# Side-chain changes in a minibinder against a SmpA/OmlA domain lipoprotein

The target was a SmpA/OmlA domain-containing lipoprotein from Cytophagales, possibly a single domain of it. All structures and outcomes here were predicted by computation, and none was measured.

Target sequence: MRFLYVLLAAALVSGCSPAPDQFGKLNLKKWRGDRGGCTGVRRTLEPDFRAEIQNLKGKTANTIGELLGRPDVNQIADRNQKFYVYFLEKGPHCDQPGGKSMSRSVAIRMSAIGLATEITFQNGIP

Starting binder: NIIIIKIIKKKIYLKIIKKLIEIIKILKENIEKKIEENGGDEKEREKRRKFEEMLEDTEKDEEFVEENGEADPKEILKFMRKIIKLANQ

Predicted complex (target, then binder):
């Protein structure tokens, strides 16, 4: 009996869908594959990312992570604002974990209840 | 049924958020009244400003939940604790 439940749980885990490959115009596989923007692919995806900004708003931080992958920086800024930061370009952050970078980035601000509310492009970390 | 569960969760999230908005409004009004009566110090004025920011963010979050039906109950609980903590300062 317990072996049957384990087999069912394993089948459910094996049946977990992989992270989606596409979000509207944005190729998520290419996006996630260029962690930190270090191979230049994310830079080329910026127009497609911009096209989907309104569809990313209102999603939970977990959903954002499933779509875009682990953020390059997960920062709590002044006044307890939480940001997921994704670098679009190569920089010092590619060579050293935690390296300070002024590379082009997109920052996703999370609200107090953890919803993506504001998405901005800048250099560095907000 | 997954669709029915999503609809129920959305309704629950909206009820909680609307109640939090009401609570934050009351707390903000109470501190505003105290400031008016006694002139308020810098700490009281900062407390009012923080409640005003919370209210604005929560009203925007209500719009997002209405549109998308997504929320994270753990984050909502953390936010409830922040409201209580600020009220007790």
């Amino acid at each position: 009996m317990r072996f049957l439940y384990v087999l069912l749980a394993a089948a459910l885990v094996s049946g977990c869908s992989p992270a989606p490959d596409q979000f509207g115009k944005l190729n998520l596989k290419k996006w996630r594959g260029d962690r930190g923007g270090c191979t230049g692919v994310r830079r080329t995806l910026e127009p497609d990312f911009r096209a989907e900004i309104q569809n990313l708003k209102g999603k939970t931080a977990n959903t954002i992570g499933e779509l875009l992958g682990r953020p390059d920086v997960n920062q709590i800024a002044d006044r307890n604002q939480k940001f997921y930061v994704y670098f679009l370009e190569k920089g010092p952050h590619c060579d050293q974990p935690g390296g300070k970078s002024m590379s082009r980035s997109v920052a996703i601000r999370m609200s107090a209840i953890g919803l993506a509310t504001e998405i901005t492009f800048q250099n560095g970390i907000p | 049924n997954i669709i029915i569960i999503k609809i129920i969760k959305k309704k629950i999230y909206l009820k909680i958020i609307k109640k939090l908005i009401e609570i934050i409004k009351i707390l903000k009004e109470n501190i505003e009244k105290k400031i008016e009566e006694n002139g308020g110090d810098e700490k009281e004025r900062e407390k009012r400003r923080k409640f005003e920011e919370m209210l604005e963010d929560t009203e925007k979050d209500e719009e997002f939940v209405e549109e998308n039906g997504e929320a994270d109950p753990k984050e909502i609980l953390k936010f409830m604790r922040k409201i209580i903590k600020l009220a007790n300062q």

The target site combined a largely polar stretch (K57 to T63), the segment R79 to Q81, and a more hydrophobic region (S111 to T117). The 89-residue binder faced it mainly through helices 2 and 3 and their connecting loop. Each design was made from, and compared with, the current lead, initially the starting binder. Changed positions are always the binder's.

## F to W at position 79

Replacing F79 with W in helix 3 improved predicted binding. The larger ring still packed against target A112 and I113 and also reached N80, plausibly covering more surface. The pose shifted, and binder D61 gained a hydrogen bond to the target's I113 backbone. This design became the lead.

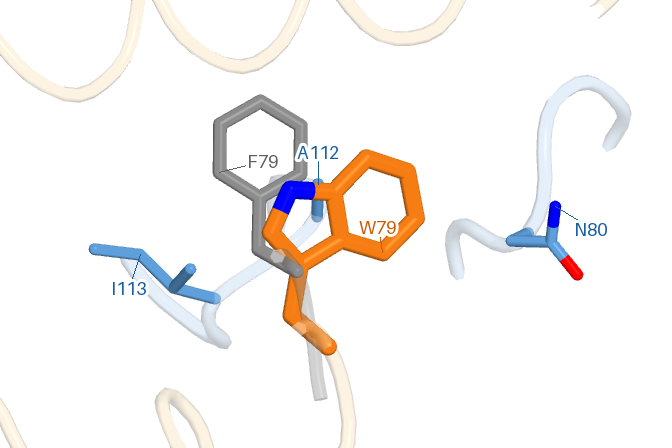
F to W at position 79 beside target N80, A112 and I113, with the old side chain gray, the new one orange and target residues blue. These views use one predicted model apiece and draw its polar contacts as dashes; the text follows the consensus of the predictions, so the two can differ.

## F to L at position 64 and E to Q at position 75

With L64 in helix 2 and Q75 in helix 3, predicted binding was stronger. Leucine kept the contact with target T117 and added L115, suggesting a better hydrophobic fit. Q75, like E75, lay against target I113, but without a charge. Neither change was isolated, and both joined the lead.

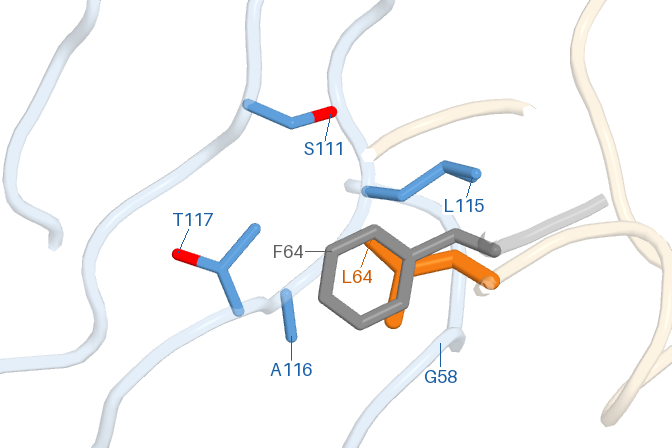
F to L at position 64, with target L115 and T117.

## D to N at position 61 and L to A at position 64

Combining N61 and A64 sharply reduced predicted binding. No reliable complex emerged. The changes removed a carboxylate that hydrogen-bonded to target S111 and I113, and most of the side chain touching L115 and T117. Either loss could have been responsible.

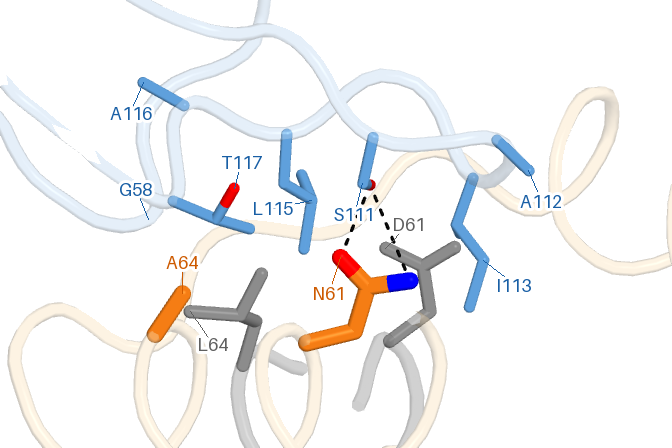
D to N at position 61 and L to A at position 64, with target S111, I113, L115 and T117.

## K to F at position 50 and A to L at position 71

F50 in helix 2 and L71 in the loop together were expected to hurt binding. F50 made a new contact with target R79, but binder E56 and D57 lost their salt bridges to it. L71 only grazed target T60, much as alanine had.

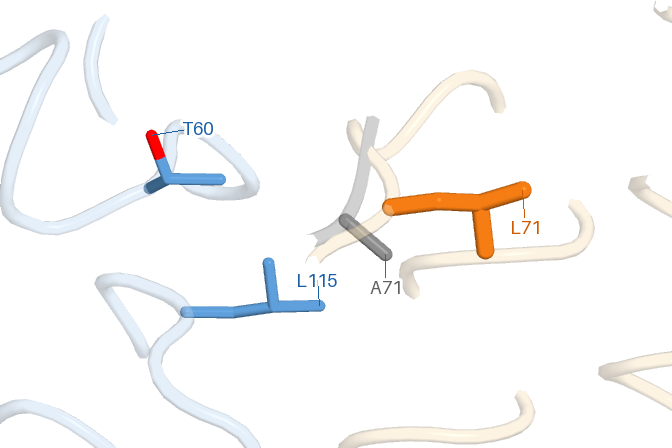
A to L at position 71, with target T60 and L115.

## D to H at position 72

Exchanging the loop's D72 for H weakened predicted binding. Aspartate had only brushed target T60 and N62, whereas histidine hydrogen-bonded to N62. However, binder E70 lost hydrogen bonds to target T60 and T63, which may have outweighed the gain.

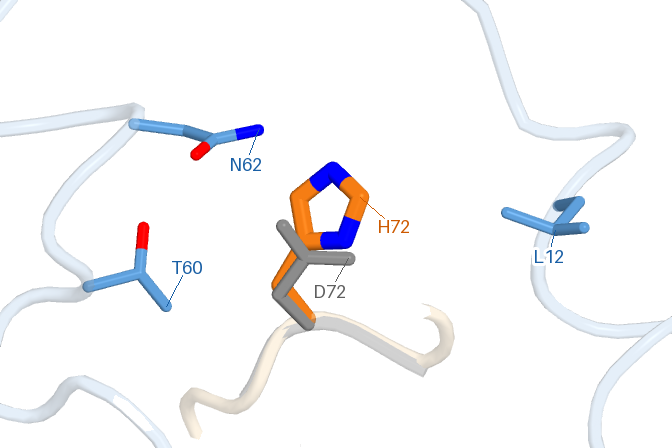
D to H at position 72, with target T60 and N62 and the old binder overlaid on the new pose.

## K to F at position 50

F50 alone was predicted to diminish binding. Neither lysine nor phenylalanine touched the target steadily, yet the salt bridges from binder E56 and D57 to target R79 again disappeared, suggesting an indirect effect.

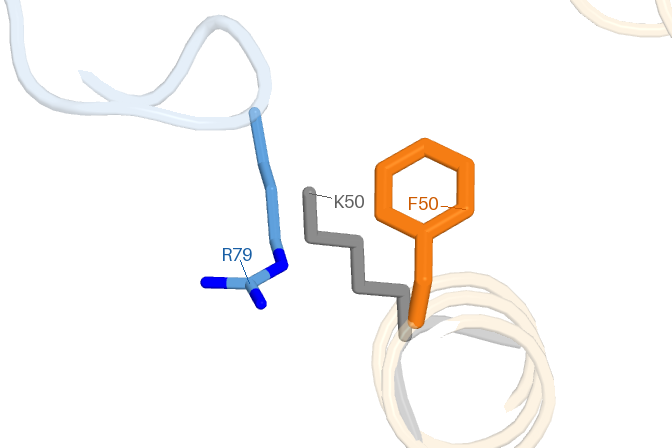
K to F at position 50, with target R79 and the old binder overlaid on the new pose.

## E to D at position 53 and A to L at position 71

Predicted binding was much weaker with D53 in helix 2 and L71 in the loop. D53 traded a backbone hydrogen bond to target R79 for a salt bridge, and L71 lost alanine's light contact with target T60 and L115. These modest differences did not explain so large a drop.

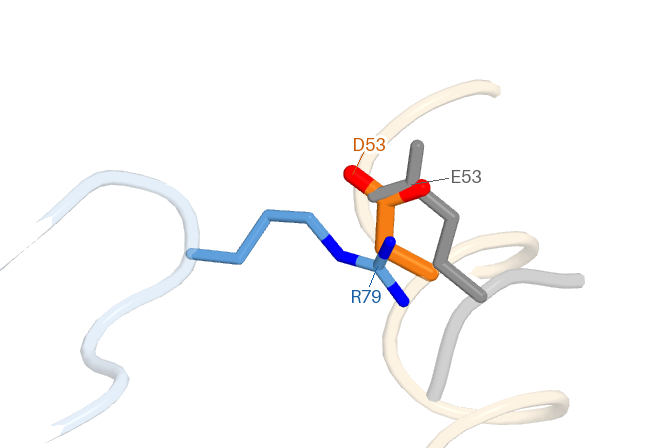
E to D at position 53, with target R79.

## R to L at position 48 and K to F at position 50

Placing L48 and F50 in helix 2 reduced predicted binding. Neither position held a steady target contact before or after. The pose nevertheless moved, and the salt bridges to target R79 were lost, as in the earlier F50 designs.

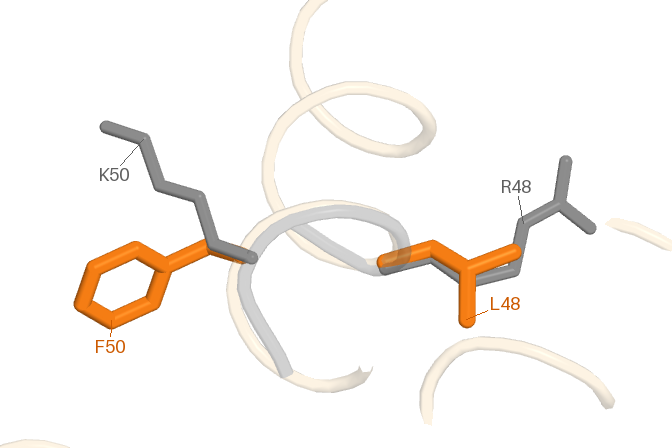
R to L at position 48 and K to F at position 50, with the old binder overlaid on the new pose and no target residue near enough to draw.

## D to Q at position 61 and E to W at position 70

Q61 paired with W70 was expected to hurt binding severely. The binder could not be placed with confidence. Both original carboxylates had made hydrogen bonds, D61 to target S111 and I113, and E70 to target T60 and T63. Their contributions could not be separated here.

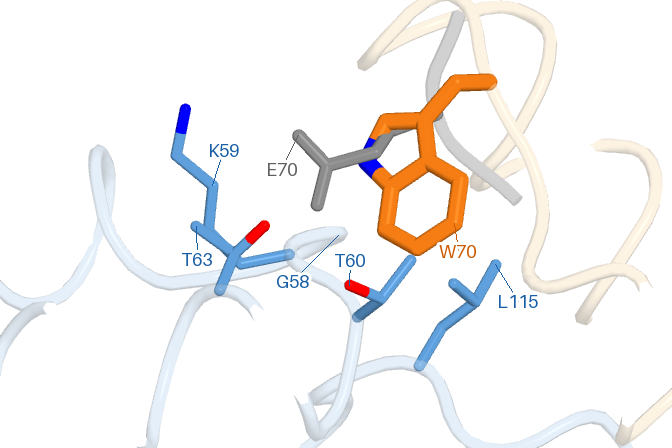
E to W at position 70, laid onto the earlier pose beside target K59, T60 and T63.

## D to W at position 61 and W to D at position 79

Swapping residues to give W61 and D79 greatly weakened predicted binding. No dependable pose was found. A bulky ring replaced a small hydrogen-bond acceptor, while a charge replaced the ring covering target A112 and I113, so both were plausible mismatches.

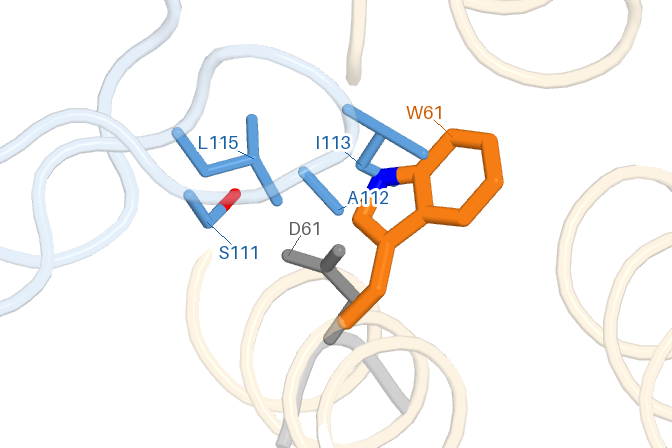
D to W at position 61, laid onto the earlier pose beside target S111, A112 and I113.

## E to W at position 53 and W to I at position 79

With W53 and I79, predicted binding was strongly reduced. The binder's placement became uncertain. Tryptophan may have crowded target R79, where E53 had rested, or isoleucine may have covered too little of target A112 and I113.

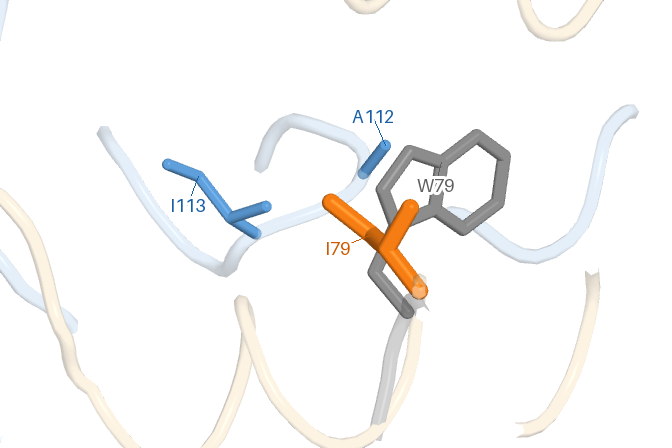
W to I at position 79, laid onto the earlier pose beside target A112 and I113.

## E to D at position 53

D53 alone left predicted binding essentially unchanged, and the lead was kept. A salt bridge to target R79 replaced the backbone hydrogen bond, apparently an even trade. The earlier large drop therefore pointed to L71, alone or in combination with D53.

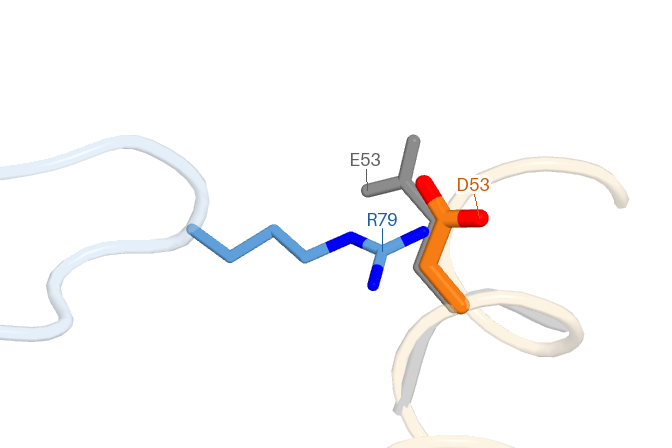
E to D at position 53, with target R79.

## D to F at position 61

Substituting F for D61 was predicted to diminish binding drastically. No credible complex was obtained. A phenyl ring could not reproduce aspartate's hydrogen bonds to target S111 and the I113 backbone, and may also have been too large.

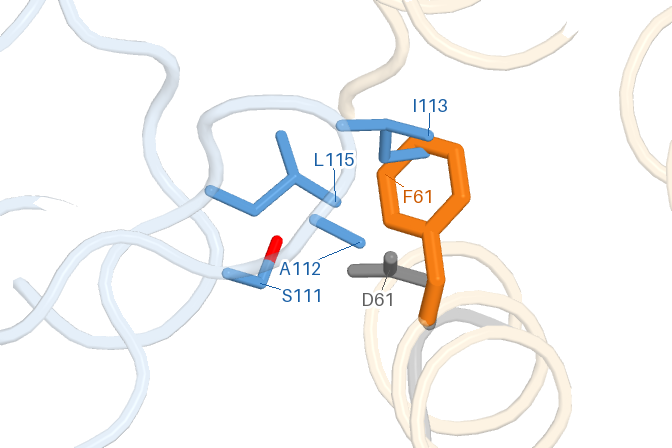
D to F at position 61, laid onto the earlier pose beside target S111, I113 and L115.

## L to R at position 64

Predicted binding was far weaker when R replaced L64. The pose was left unresolved. A long, charged side chain probably suited the patch at target L115 and T117 poorly, particularly with the target's positive K59 nearby.

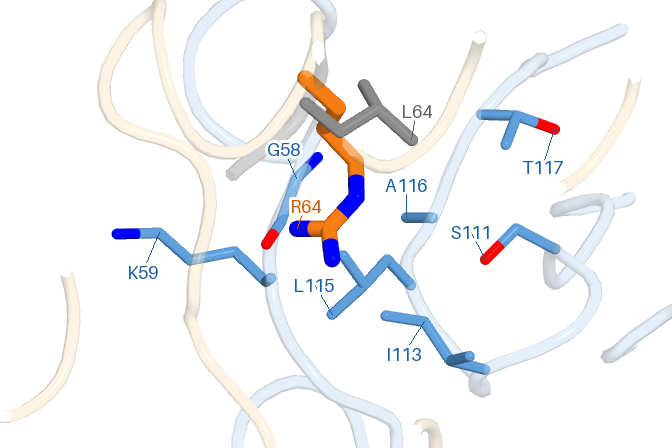
L to R at position 64, laid onto the earlier pose beside target K59, L115 and T117.

## D to N at position 61

N61 alone greatly reduced predicted binding. Asparagine kept the hydrogen bond to target S111 but lost that to the I113 backbone, and the pose shifted. Because the two side chains are similar in size, the carboxylate itself appeared to matter.

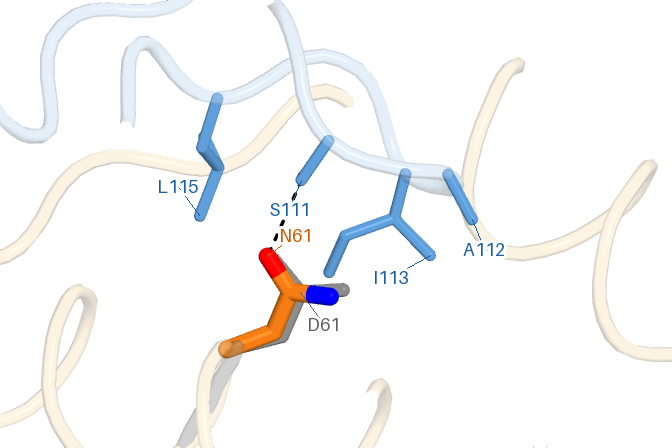
D to N at position 61, with target S111, I113 and L115 and the old binder overlaid on the new pose.

## E to D at position 53 and D to A at position 61

D53 with A61 made predicted binding much weaker. D53 again paired with target R79, while alanine touched target I113 without aspartate's hydrogen bonds. As D53 alone had been neutral, A61 was the likely cause.

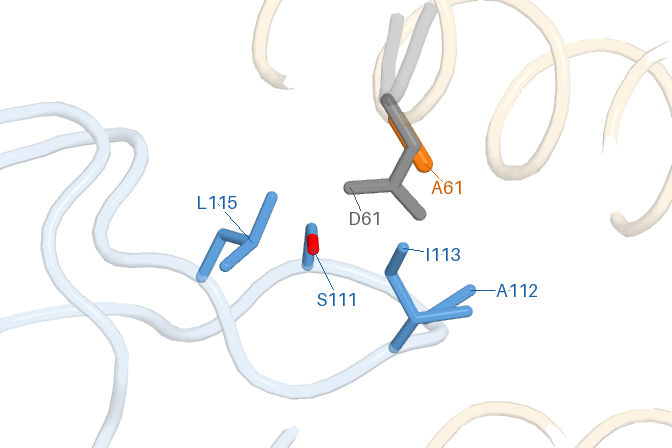
D to A at position 61, with target S111 and I113.

## E to R at position 70

Reversing the loop's charge with R70 was expected to hurt binding. The hydrogen bonds to target T60 and T63 vanished, and the pose moved. Arginine sat close to target K59, suggesting repulsion where glutamate had been complementary.

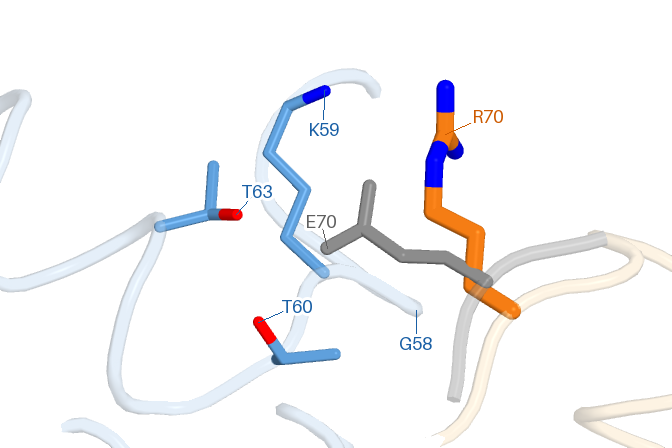
E to R at position 70, with target K59, T60 and T63.

## A to V at position 71 and D to Y at position 72

With V71 and Y72 in the loop, predicted binding was sharply reduced. Valine made no lasting target contact, tyrosine only skimmed target N62, and binder N68 left target G58. The bulkier residues may have distorted the loop, though the contacts did not explain the size of the loss.

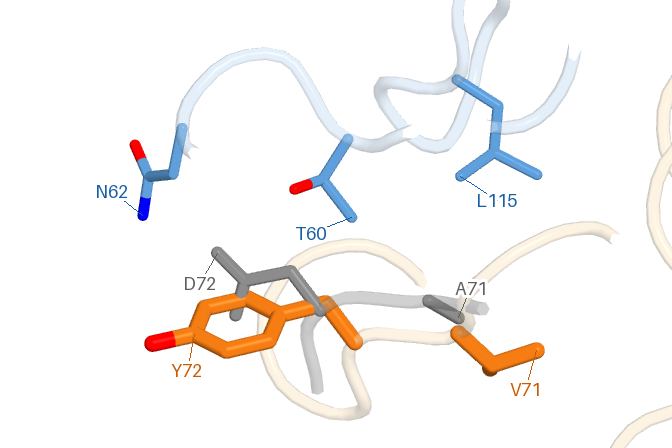
A to V at position 71 and D to Y at position 72, with target T60, N62 and L115.

## L to H at position 64 and W to F at position 79

H64 together with F79 was predicted to diminish binding greatly. The more polar histidine touched target G58 and T117 but lost L115, while phenylalanine still met target A112 and I113. The pose shifted and the salt bridges to target R79 broke. The two changes could not be disentangled.

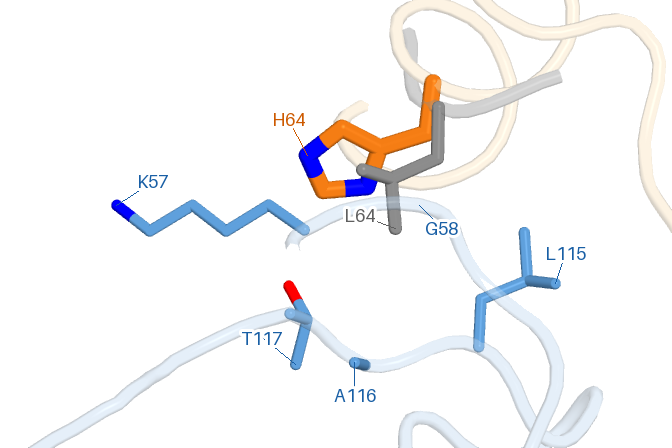
L to H at position 64, with target G58, L115 and T117 and the old binder overlaid on the new pose.

## Final design and target preferences

The best design was the second, carrying L64, Q75 and W79. Its predicted binding was far stronger than that of the starting binder, and its interface was modelled with confidence.

Final binder: NIIIIKIIKKKIYLKIIKKLIEIIKILKENIEKKIEENGGDEKEREKRRKFEEMLEDTEKDEELVEENGEADPKQILKWMRKIIKLANQ

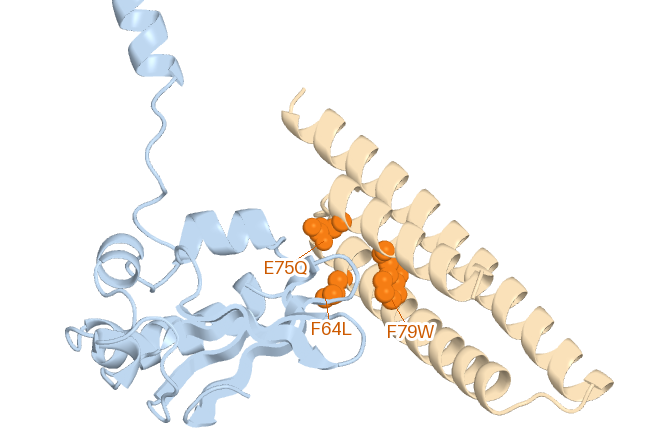
The final complex, with the target pale blue, the binder pale orange and side chains that differ from the start as orange spheres.

The predictions favored acidic binder residues at the target's polar groups. D61 hydrogen-bonded to target S111 and the I113 backbone, and every design replacing it fared far worse, even with asparagine. Binder E70 engaged target T60 and T63 beside K59. Binder E56 and D57 formed salt bridges with target R79, and either E or D served at position 53.

Hydrophobic packing completed the modelled interface. Tryptophan was preferred to phenylalanine at position 79, covering target A112 and I113 alongside binder Q75 and I76. Leucine at position 64 fitted against target L115 and T117, although its benefit was not separated from that of Q75.

The predictions argued against arginine at positions 64 or 70, phenylalanine at position 50, and larger residues at loop positions 71 and 72. A new contact was generally not favored when it came at the cost of the existing hydrogen bonds and salt bridges.